# Fitting a minibinder to a DUF1311 protein

A glycine, the one amino acid without a side chain, lies in the middle of this binding site. It leaves an open spot on a target helix, bordered by both hydrophobic and charged residues. The target is a DUF1311 domain-containing protein from Brevundimonas, and the design is a 75-residue helical minibinder.

Target sequence: MIAAFVMATLVQGAQTLPTPTFTAAQVQQAIACADGPDPGECASEHTKRSVLHCMTELPAGADEAAFSQCAGAITDRCVRGWASTTPEMNKRGILVCAAQTRAALRFGVDDWFARADRRMDASIMRQYRAQLATVDGRLRDQTAEITGPDMEVRRAGTQTGIWESFARFLWRSERDGR

Starting binder: MKEIKQTEELIEKLEVLKKMAKEIIEQLKKDQKAGGDLMKALFDMFKTLAMVKYGIYMSKELLKKLEKLEKKKKK

Predicted starting complex, target first:
């Protein structure tokens, strides 16, 4: 009932009303928030819950492909909900959705560390925190190489992939340790 | 040790996938010039490439740690 009402409203909005848009400033604000010091404030509750589901609630037999399908669907669902007929608005929607996903992944990583801190000794936690510290270097190095046409979309893909890969690494490490 | 060999084999496979992903990205750039709007595809390909490159990096770091442990164990 609610899903059908939402779908009917979206279809009608796309056909009879102007497609909702993001200004360039709104896109920059979303990116800056997602990459800032408090990512949990920058992602919707739904997006954060979706990441936590992938990290904590997959079936016991799930492999890395299952994790990647779970996490990959988060951006895909956001993008589908924000489709536009113009290339510029589609690009802006992708950037906002990627920022939301990135913020939620960072929140999920923080949650993983909070839970691990209660179970693991300090020497093991130091190793995981050293690996977390490499993420910022990888983000800088790989995005710095990306210049030219549509670089903001290519950079967003890179940033999202790095965070998803780190989250997958933490998820897999915890499952192997059981 | 078996884990070192398995990690080396994984790195080798990821290097092949990295090359293939770069070739696909170049083809998508050509297709975009030919009039397609492929922004989502471009995002997805760069995400995939980043995941492969990060996997290689993490596997190489693991290999270094495994090799150090093997040397210390022999002391």

That glycine is the target's Gly157, and the binder's second helix lies across it. Each mutant below is built on the current lead, the best design so far, and compared with it. All structures and binding changes come from a computer model judging predicted interfaces, and none is measured.

## 1. Phenylalanine 43 to histidine, phenylalanine 46 to methionine

Introducing these edits is predicted to lower binding sharply, and no reliable complex emerges. In the lead, binder Phe43 nestles among the target's Thr75, Ile94, Ala98, Ala156, Gly157 and Thr160, while Phe46 meets Ile146, Arg154 and Gly157. A polar ring and a flexible chain probably fill this area poorly, though their effects cannot be separated.

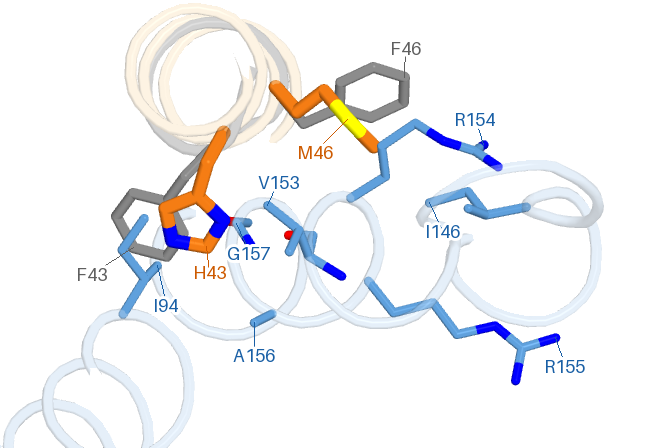
Phenylalanine 43 to histidine and phenylalanine 46 to methionine, overlaid on the lead's pose near target Ile94, Arg154 and Gly157, with old side chains gray, new ones orange and target residues blue. These views use one predicted model apiece and draw its polar contacts as dashes; a bond that most other predictions lack is treated as absent in the text.

## 2. Leucine 42 to aspartate, lysine 53 to methionine

Against the lead, this pair computes as about equivalent and is not kept. Leu42 only grazes the target, whereas Asp42 forms a salt bridge with target Arg154 but sits near the negative Asp150. Met53 gives up the lysine's salt bridge to target Glu145. Gains and losses may cancel.

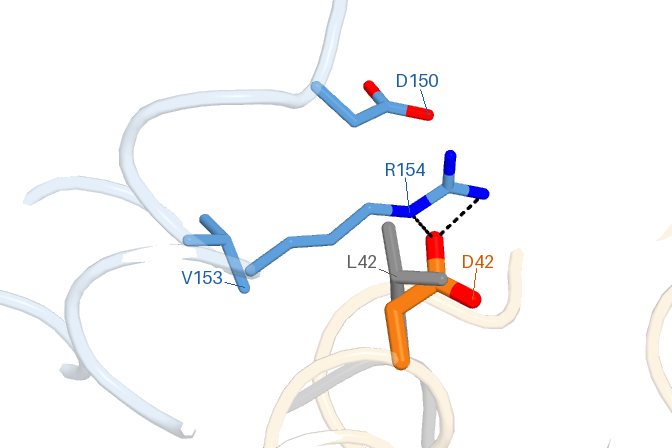
Leucine 42 to aspartate beside target Asp150, Val153 and Arg154.

## 3. Methionine 51 to arginine

From what the model says, this edit likely weakens binding severely, leaving no trustworthy pose. Met51 rests against target Gly161 and Glu164. Arginine could in principle pair with that glutamate, but its bulky charged tip may fit badly so close to the helix and to target Arg168.

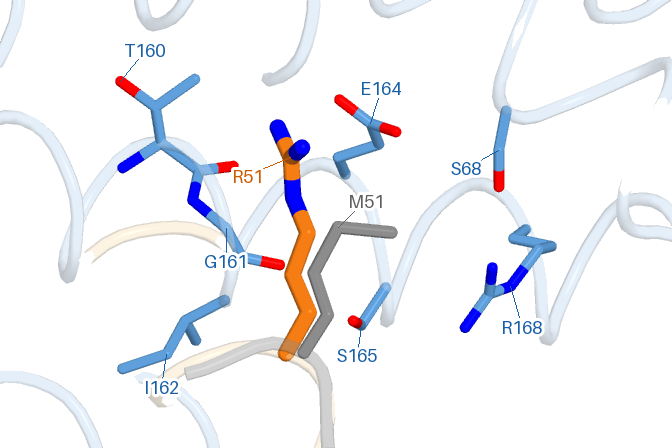
Methionine 51 to arginine, overlaid on the lead's pose near target Gly161, Glu164 and Arg168.

## 4. Aspartate 37 to glutamate, tyrosine 57 to lysine

Predicted affinity after these edits is far lower, with no dependable placement of the binder. Asp37 merely brushes target Asn90, while Tyr57 leans on target Arg138. Swapping a ring for a positive charge beside an arginine is the likelier culprit, but neither edit is tested alone.

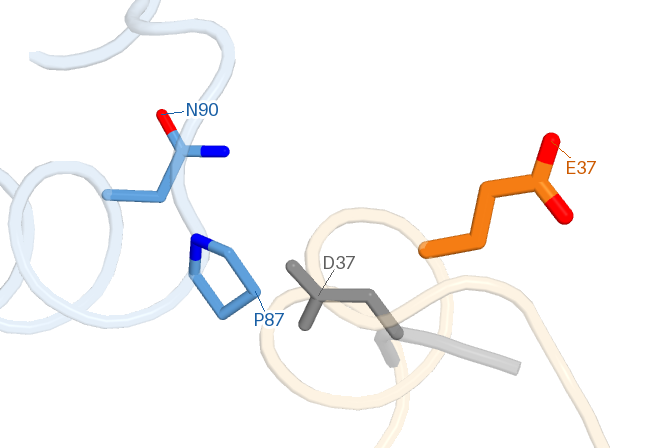
Aspartate 37 to glutamate, overlaid on the lead's pose near target Pro87 and Asn90.

## 5. Phenylalanine 43 to leucine

Introducing leucine here is expected to cut binding drastically, and the model cannot settle on a complex. Leucine is still hydrophobic, so greasiness alone seems insufficient. Together with the histidine mutant, this suggests that the patch around target Ile94 and Gly157 needs a large, flat, nonpolar ring.

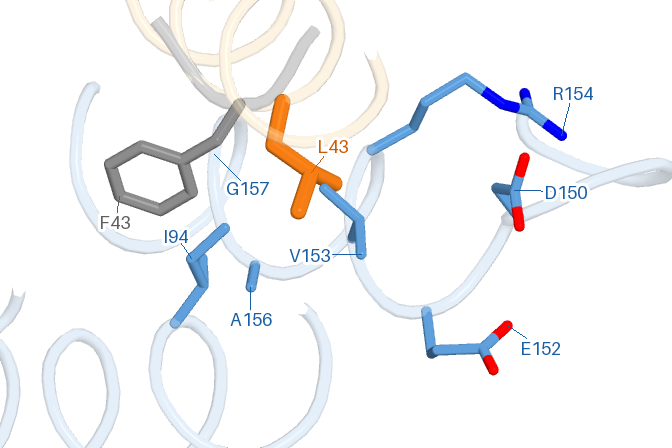
Phenylalanine 43 to leucine, overlaid on the lead's pose near target Ile94, Ala156 and Gly157.

## 6. Alanine 50 to serine, methionine 51 to serine

Compared with the lead, the double serine is predicted to bind worse. Ala50 originally sits against target Thr158 and Gly161. Ser50 hydrogen-bonds to the Thr158 backbone, and Ser51 bonds to target Ser165 and Arg168 but loses methionine's contact with Glu164. The binder also shifts. The new polar bonds apparently do not repay the lost nonpolar fit.

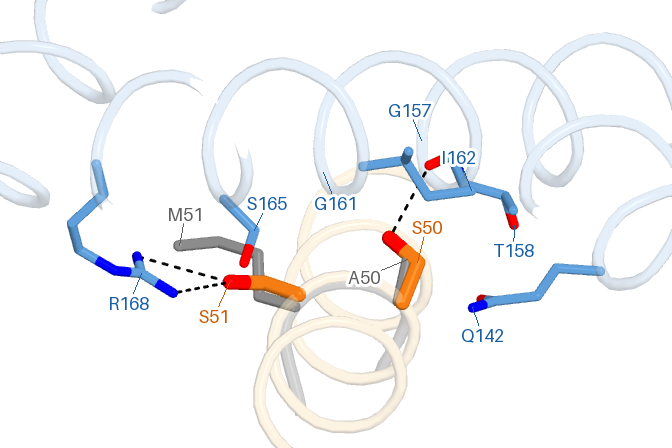
Alanine 50 and methionine 51 to serine, near target Thr158, Gly161, Ser165 and Arg168.

## 7. Glutamine 32 to serine, alanine 50 to proline

The model indicates that these edits likely diminish binding greatly, and it finds no convincing pose. Gln32, in the first helix, hardly reaches target Asp150. Proline is the stronger suspect, since it lacks the amide hydrogen a helix needs and could kink the binder where it meets target Thr158.

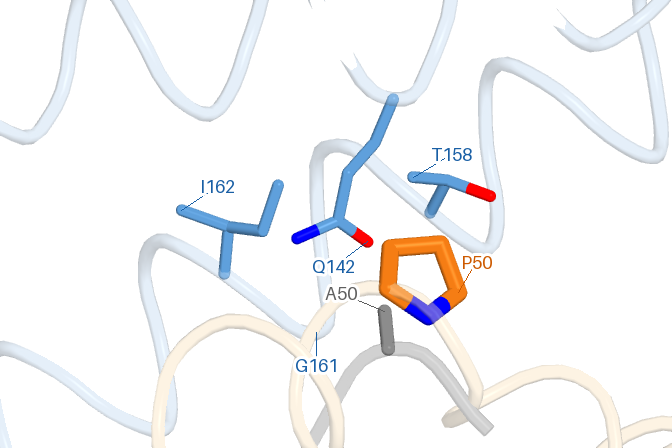
Alanine 50 to proline, overlaid on the lead's pose near target Thr158 and Gly161.

## 8. Glutamine 32 to glutamate, phenylalanine 46 to tryptophan

Computed affinity following these edits turns out higher, and this mutant becomes the current lead. Glu32 makes no lasting target contact. Trp46 keeps the contacts with target Ile146 and Arg154 but leaves Gly157, while binder Ala50 trades its Gly161 contact for a backbone hydrogen bond with target Gln142. A broader ring against the arginine plausibly helps, although the edits share the credit.

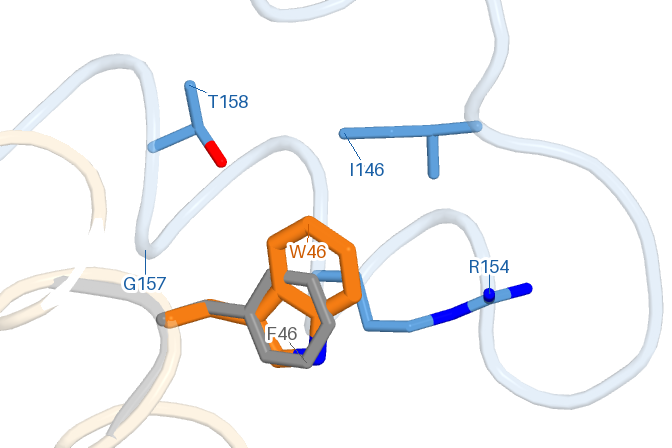
Phenylalanine 46 to tryptophan beside target Ile146, Arg154 and Gly157.

## 9. Tyrosine 57 to phenylalanine

Introducing this edit raises predicted binding, so it joins the lead. Both rings lie against target Arg138, and the contacts do not explain the gain. Perhaps the hydroxyl costs energy to pull out of water without earning a bond in return.

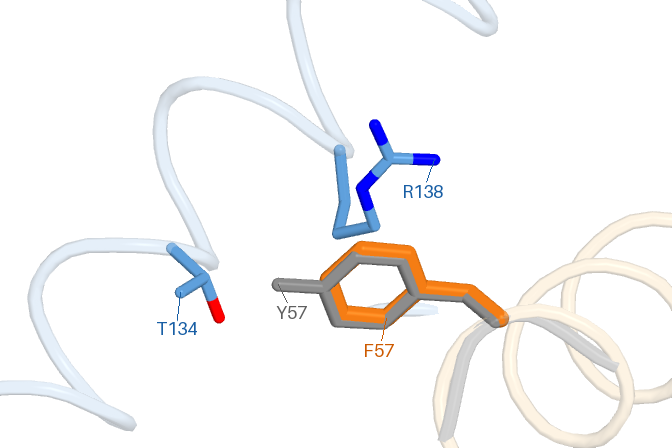
Tyrosine 57 to phenylalanine beside target Thr134 and Arg138.

## 10. Leucine 17 to glutamate

Next to the current lead, this mutant is modelled as a weaker binder. Neither residue consistently touches the target from this first-helix position. Some contacts appear elsewhere, but the bond between binder Ala50 and target Gln142 disappears. A charge replacing leucine may disturb how the binder's helices fit together.

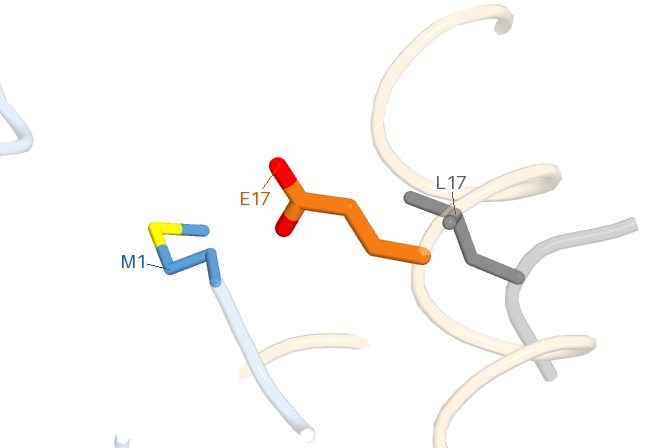
Leucine 17 to glutamate, with target Met1 drawn.

## 11. Methionine 39 to leucine, alanine 50 to glycine

According to the model, this pair likely reduces binding by a wide margin. The binder shifts, and position 39 loses touch with target Lys91. Gly50 gives up alanine's contacts with Gln142 and Thr158 and only skims Ser165. Losing the methyl group may unseat the helix, but this mutant cannot assign blame.

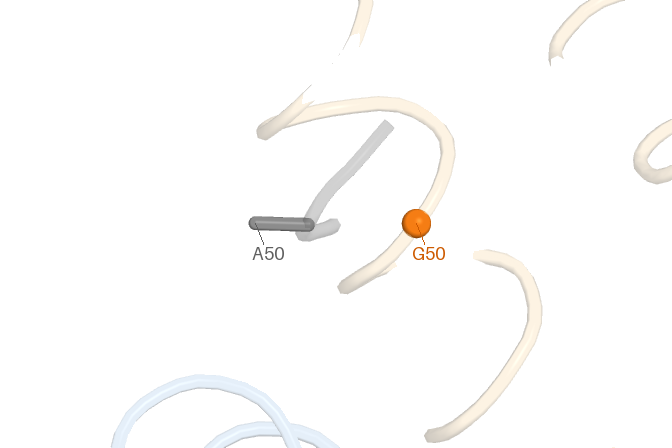
Alanine 50 to glycine, with the old binder overlaid on the new pose and no target residue close enough to draw.

## 12. Alanine 50 to glutamate

Affinity after this edit is predicted to be much lower. Glu50 forms a salt bridge with target Arg168 and a backbone hydrogen bond with Ser165, but in a different pose altogether. The snug space by Thr158 probably cannot hold a long, charged side chain.

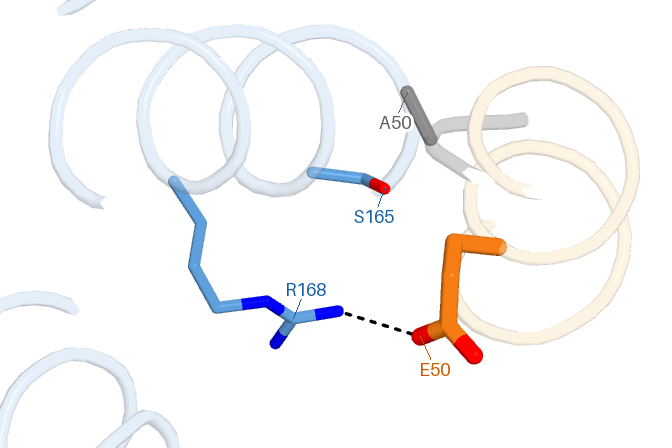
Alanine 50 to glutamate near target Ser165 and Arg168, with the old binder overlaid on the new pose.

## 13. Glutamate 8 to lysine, methionine 39 to leucine

Introducing these edits is expected to strengthen binding, and both enter the current lead. Position 8 stays clear of the target. Leu39 rests against target Lys91 as methionine did, and binder Phe43 gains a contact with target Val153. Either edit could be responsible, but leucine at 39 is evidently acceptable with Ala50 in place.

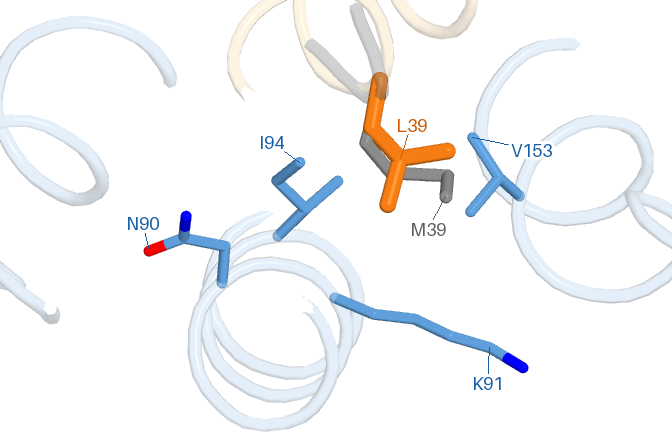
Methionine 39 to leucine near target Lys91, Ile94 and Val153.

## 14. Alanine 50 to glycine

Measured only by prediction, this mutant is worse than the lead. Alanine's Gln142 bond and Thr158 contact fade to faint touches with target Gln142, Thr158 and Ile162. With the edit isolated, the methyl group appears to matter, probably by filling a small gap and steadying the helix.

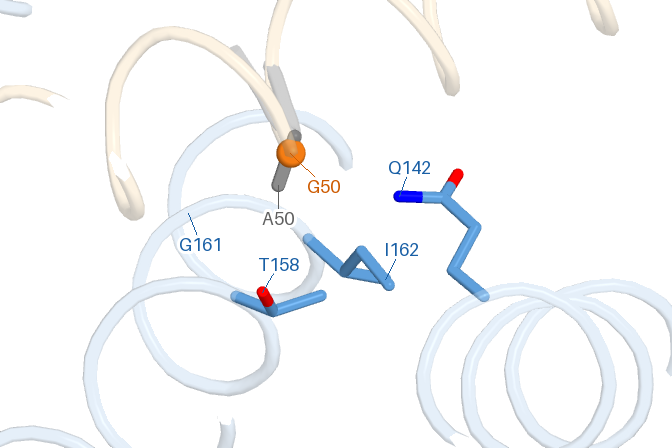
Alanine 50 to glycine near target Gln142, Thr158 and Ile162.

## 15. Lysine 33 to glutamate, alanine 50 to glycine

From the model's output, these edits likely erode binding heavily. Gly50 loosens the same contacts, and binder Phe43 loses target Val153, although binder Lys53 regains its salt bridge to Glu145. The drop exceeds that of glycine alone, implicating Glu33. Position 33 has no persistent target contact, so the reason is unclear.

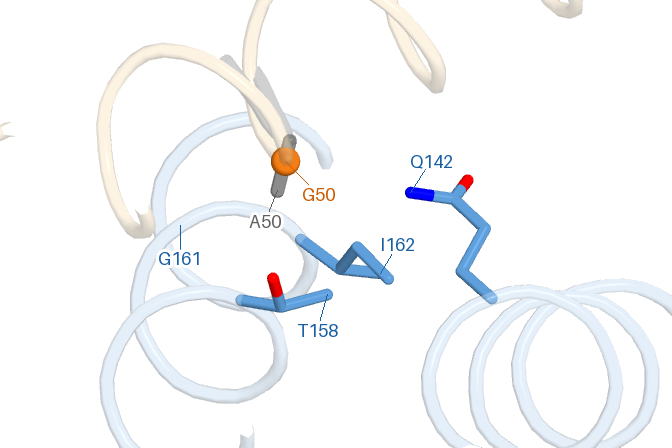
Alanine 50 to glycine in this double mutant, near target Gln142, Thr158 and Ile162.

## 16. Alanine 50 to glycine, serine 59 to alanine

Modelled affinity following this pair comes out lower. Gly50 again sits loosely, and binder Lys29 comes near the like-charged target Arg154. Position 59 stays off the interface, and although alanine favors helices, it does not make up for the glycine.

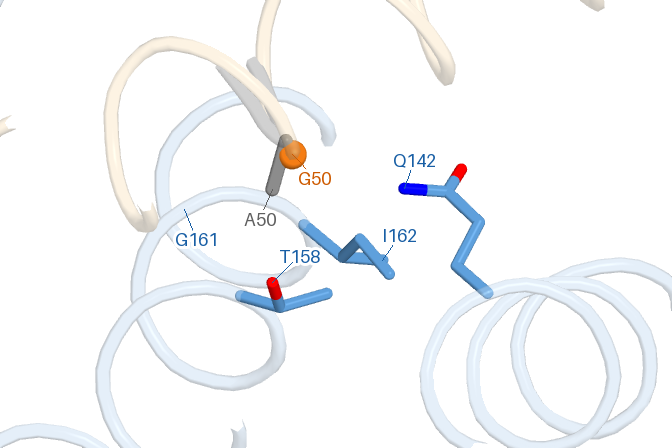
Alanine 50 to glycine, with target Gln142, Thr158, Gly161 and Ile162 drawn.

## 17. Lysine 47 to asparagine

Introducing asparagine is predicted to lower binding steeply, with no credible complex remaining. Lys47 lays its hydrocarbon stem along target Gly157, Thr160 and Gly161 and ends in a salt bridge with Glu164. Short, neutral asparagine can probably do neither job.

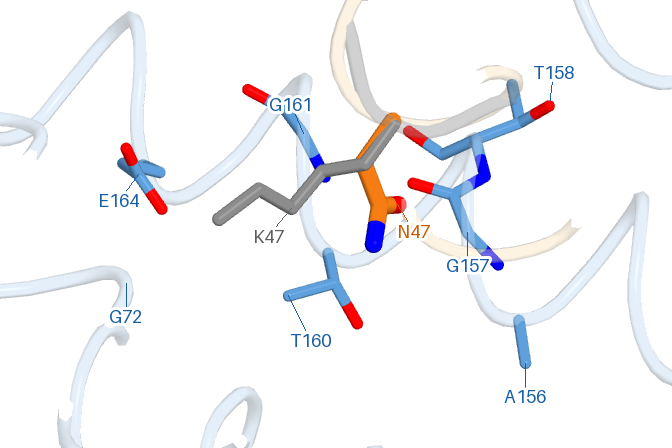
Lysine 47 to asparagine, overlaid on the lead's pose near target Gly157, Thr160 and Glu164.

## 18. Glutamate 61 to glutamine

Relative to the lead, predicted binding is essentially unchanged, and the edit is not kept. Neither side chain engages the target, which fits the small consequence of removing this charge.

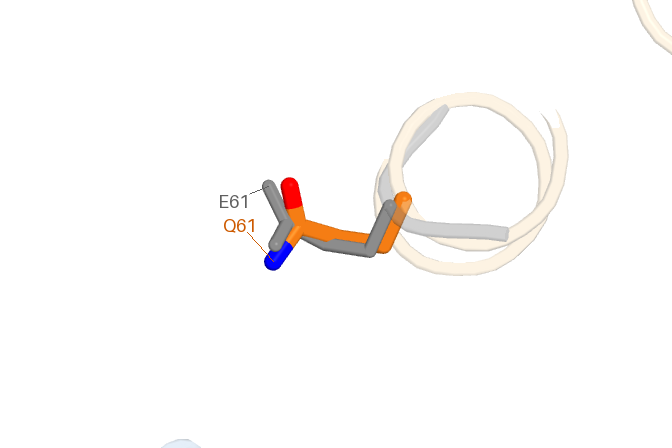
Glutamate 61 to glutamine, with no target residue close enough to draw.

## What this target wants

The best design is mutant 13, with a confidently modelled interface and far better predicted binding than the start. It carries five edits: glutamate 8 to lysine, glutamine 32 to glutamate, methionine 39 to leucine, phenylalanine 46 to tryptophan and tyrosine 57 to phenylalanine.

Final binder: MKEIKQTKELIEKLEVLKKMAKEIIEQLKKDEKAGGDLLKALFDMWKTLAMVKYGIFMSKELLKKLEKLEKKKKK

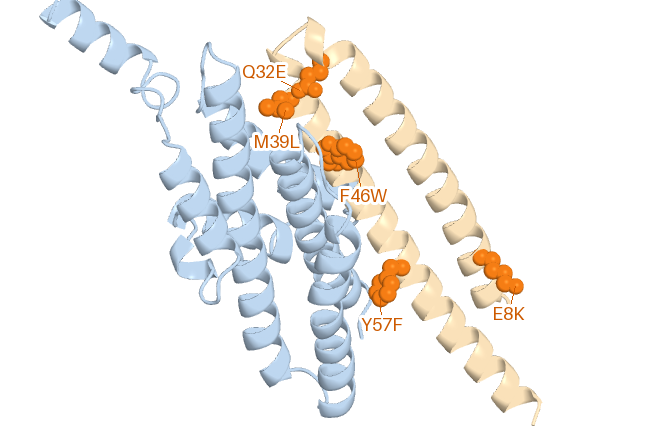
The final complex, with the target pale blue, the binder pale orange and side chains that differ from the start as orange spheres.

The predictions favor a helix that lies closely over the target's Gly157 and Gly161. At its center, they favor phenylalanine at binder position 43 for the Ile94 patch, a long positive lysine at 47 reaching Glu164, a small alanine at 50 against Thr158, and methionine at 51 over Gly161.

On the flanks, they favor rings against the target's arginines: phenylalanine at 57 on Arg138 and, less certainly, tryptophan at 46 on Arg154. Leucine at 39 suits Lys91. Binder Lys40, Tyr54 and Met58 also contact the target, at Asp76, Phe166 and Phe169 respectively, but are never varied.

The predictions disfavor shrinking Phe43 or Lys47, putting arginine at 51, replacing Ala50 with glycine or glutamate, and burdening the first helix with a charge in place of Leu17. A new hydrogen bond or salt bridge is not expected to help if the binder must leave its close fit to make it.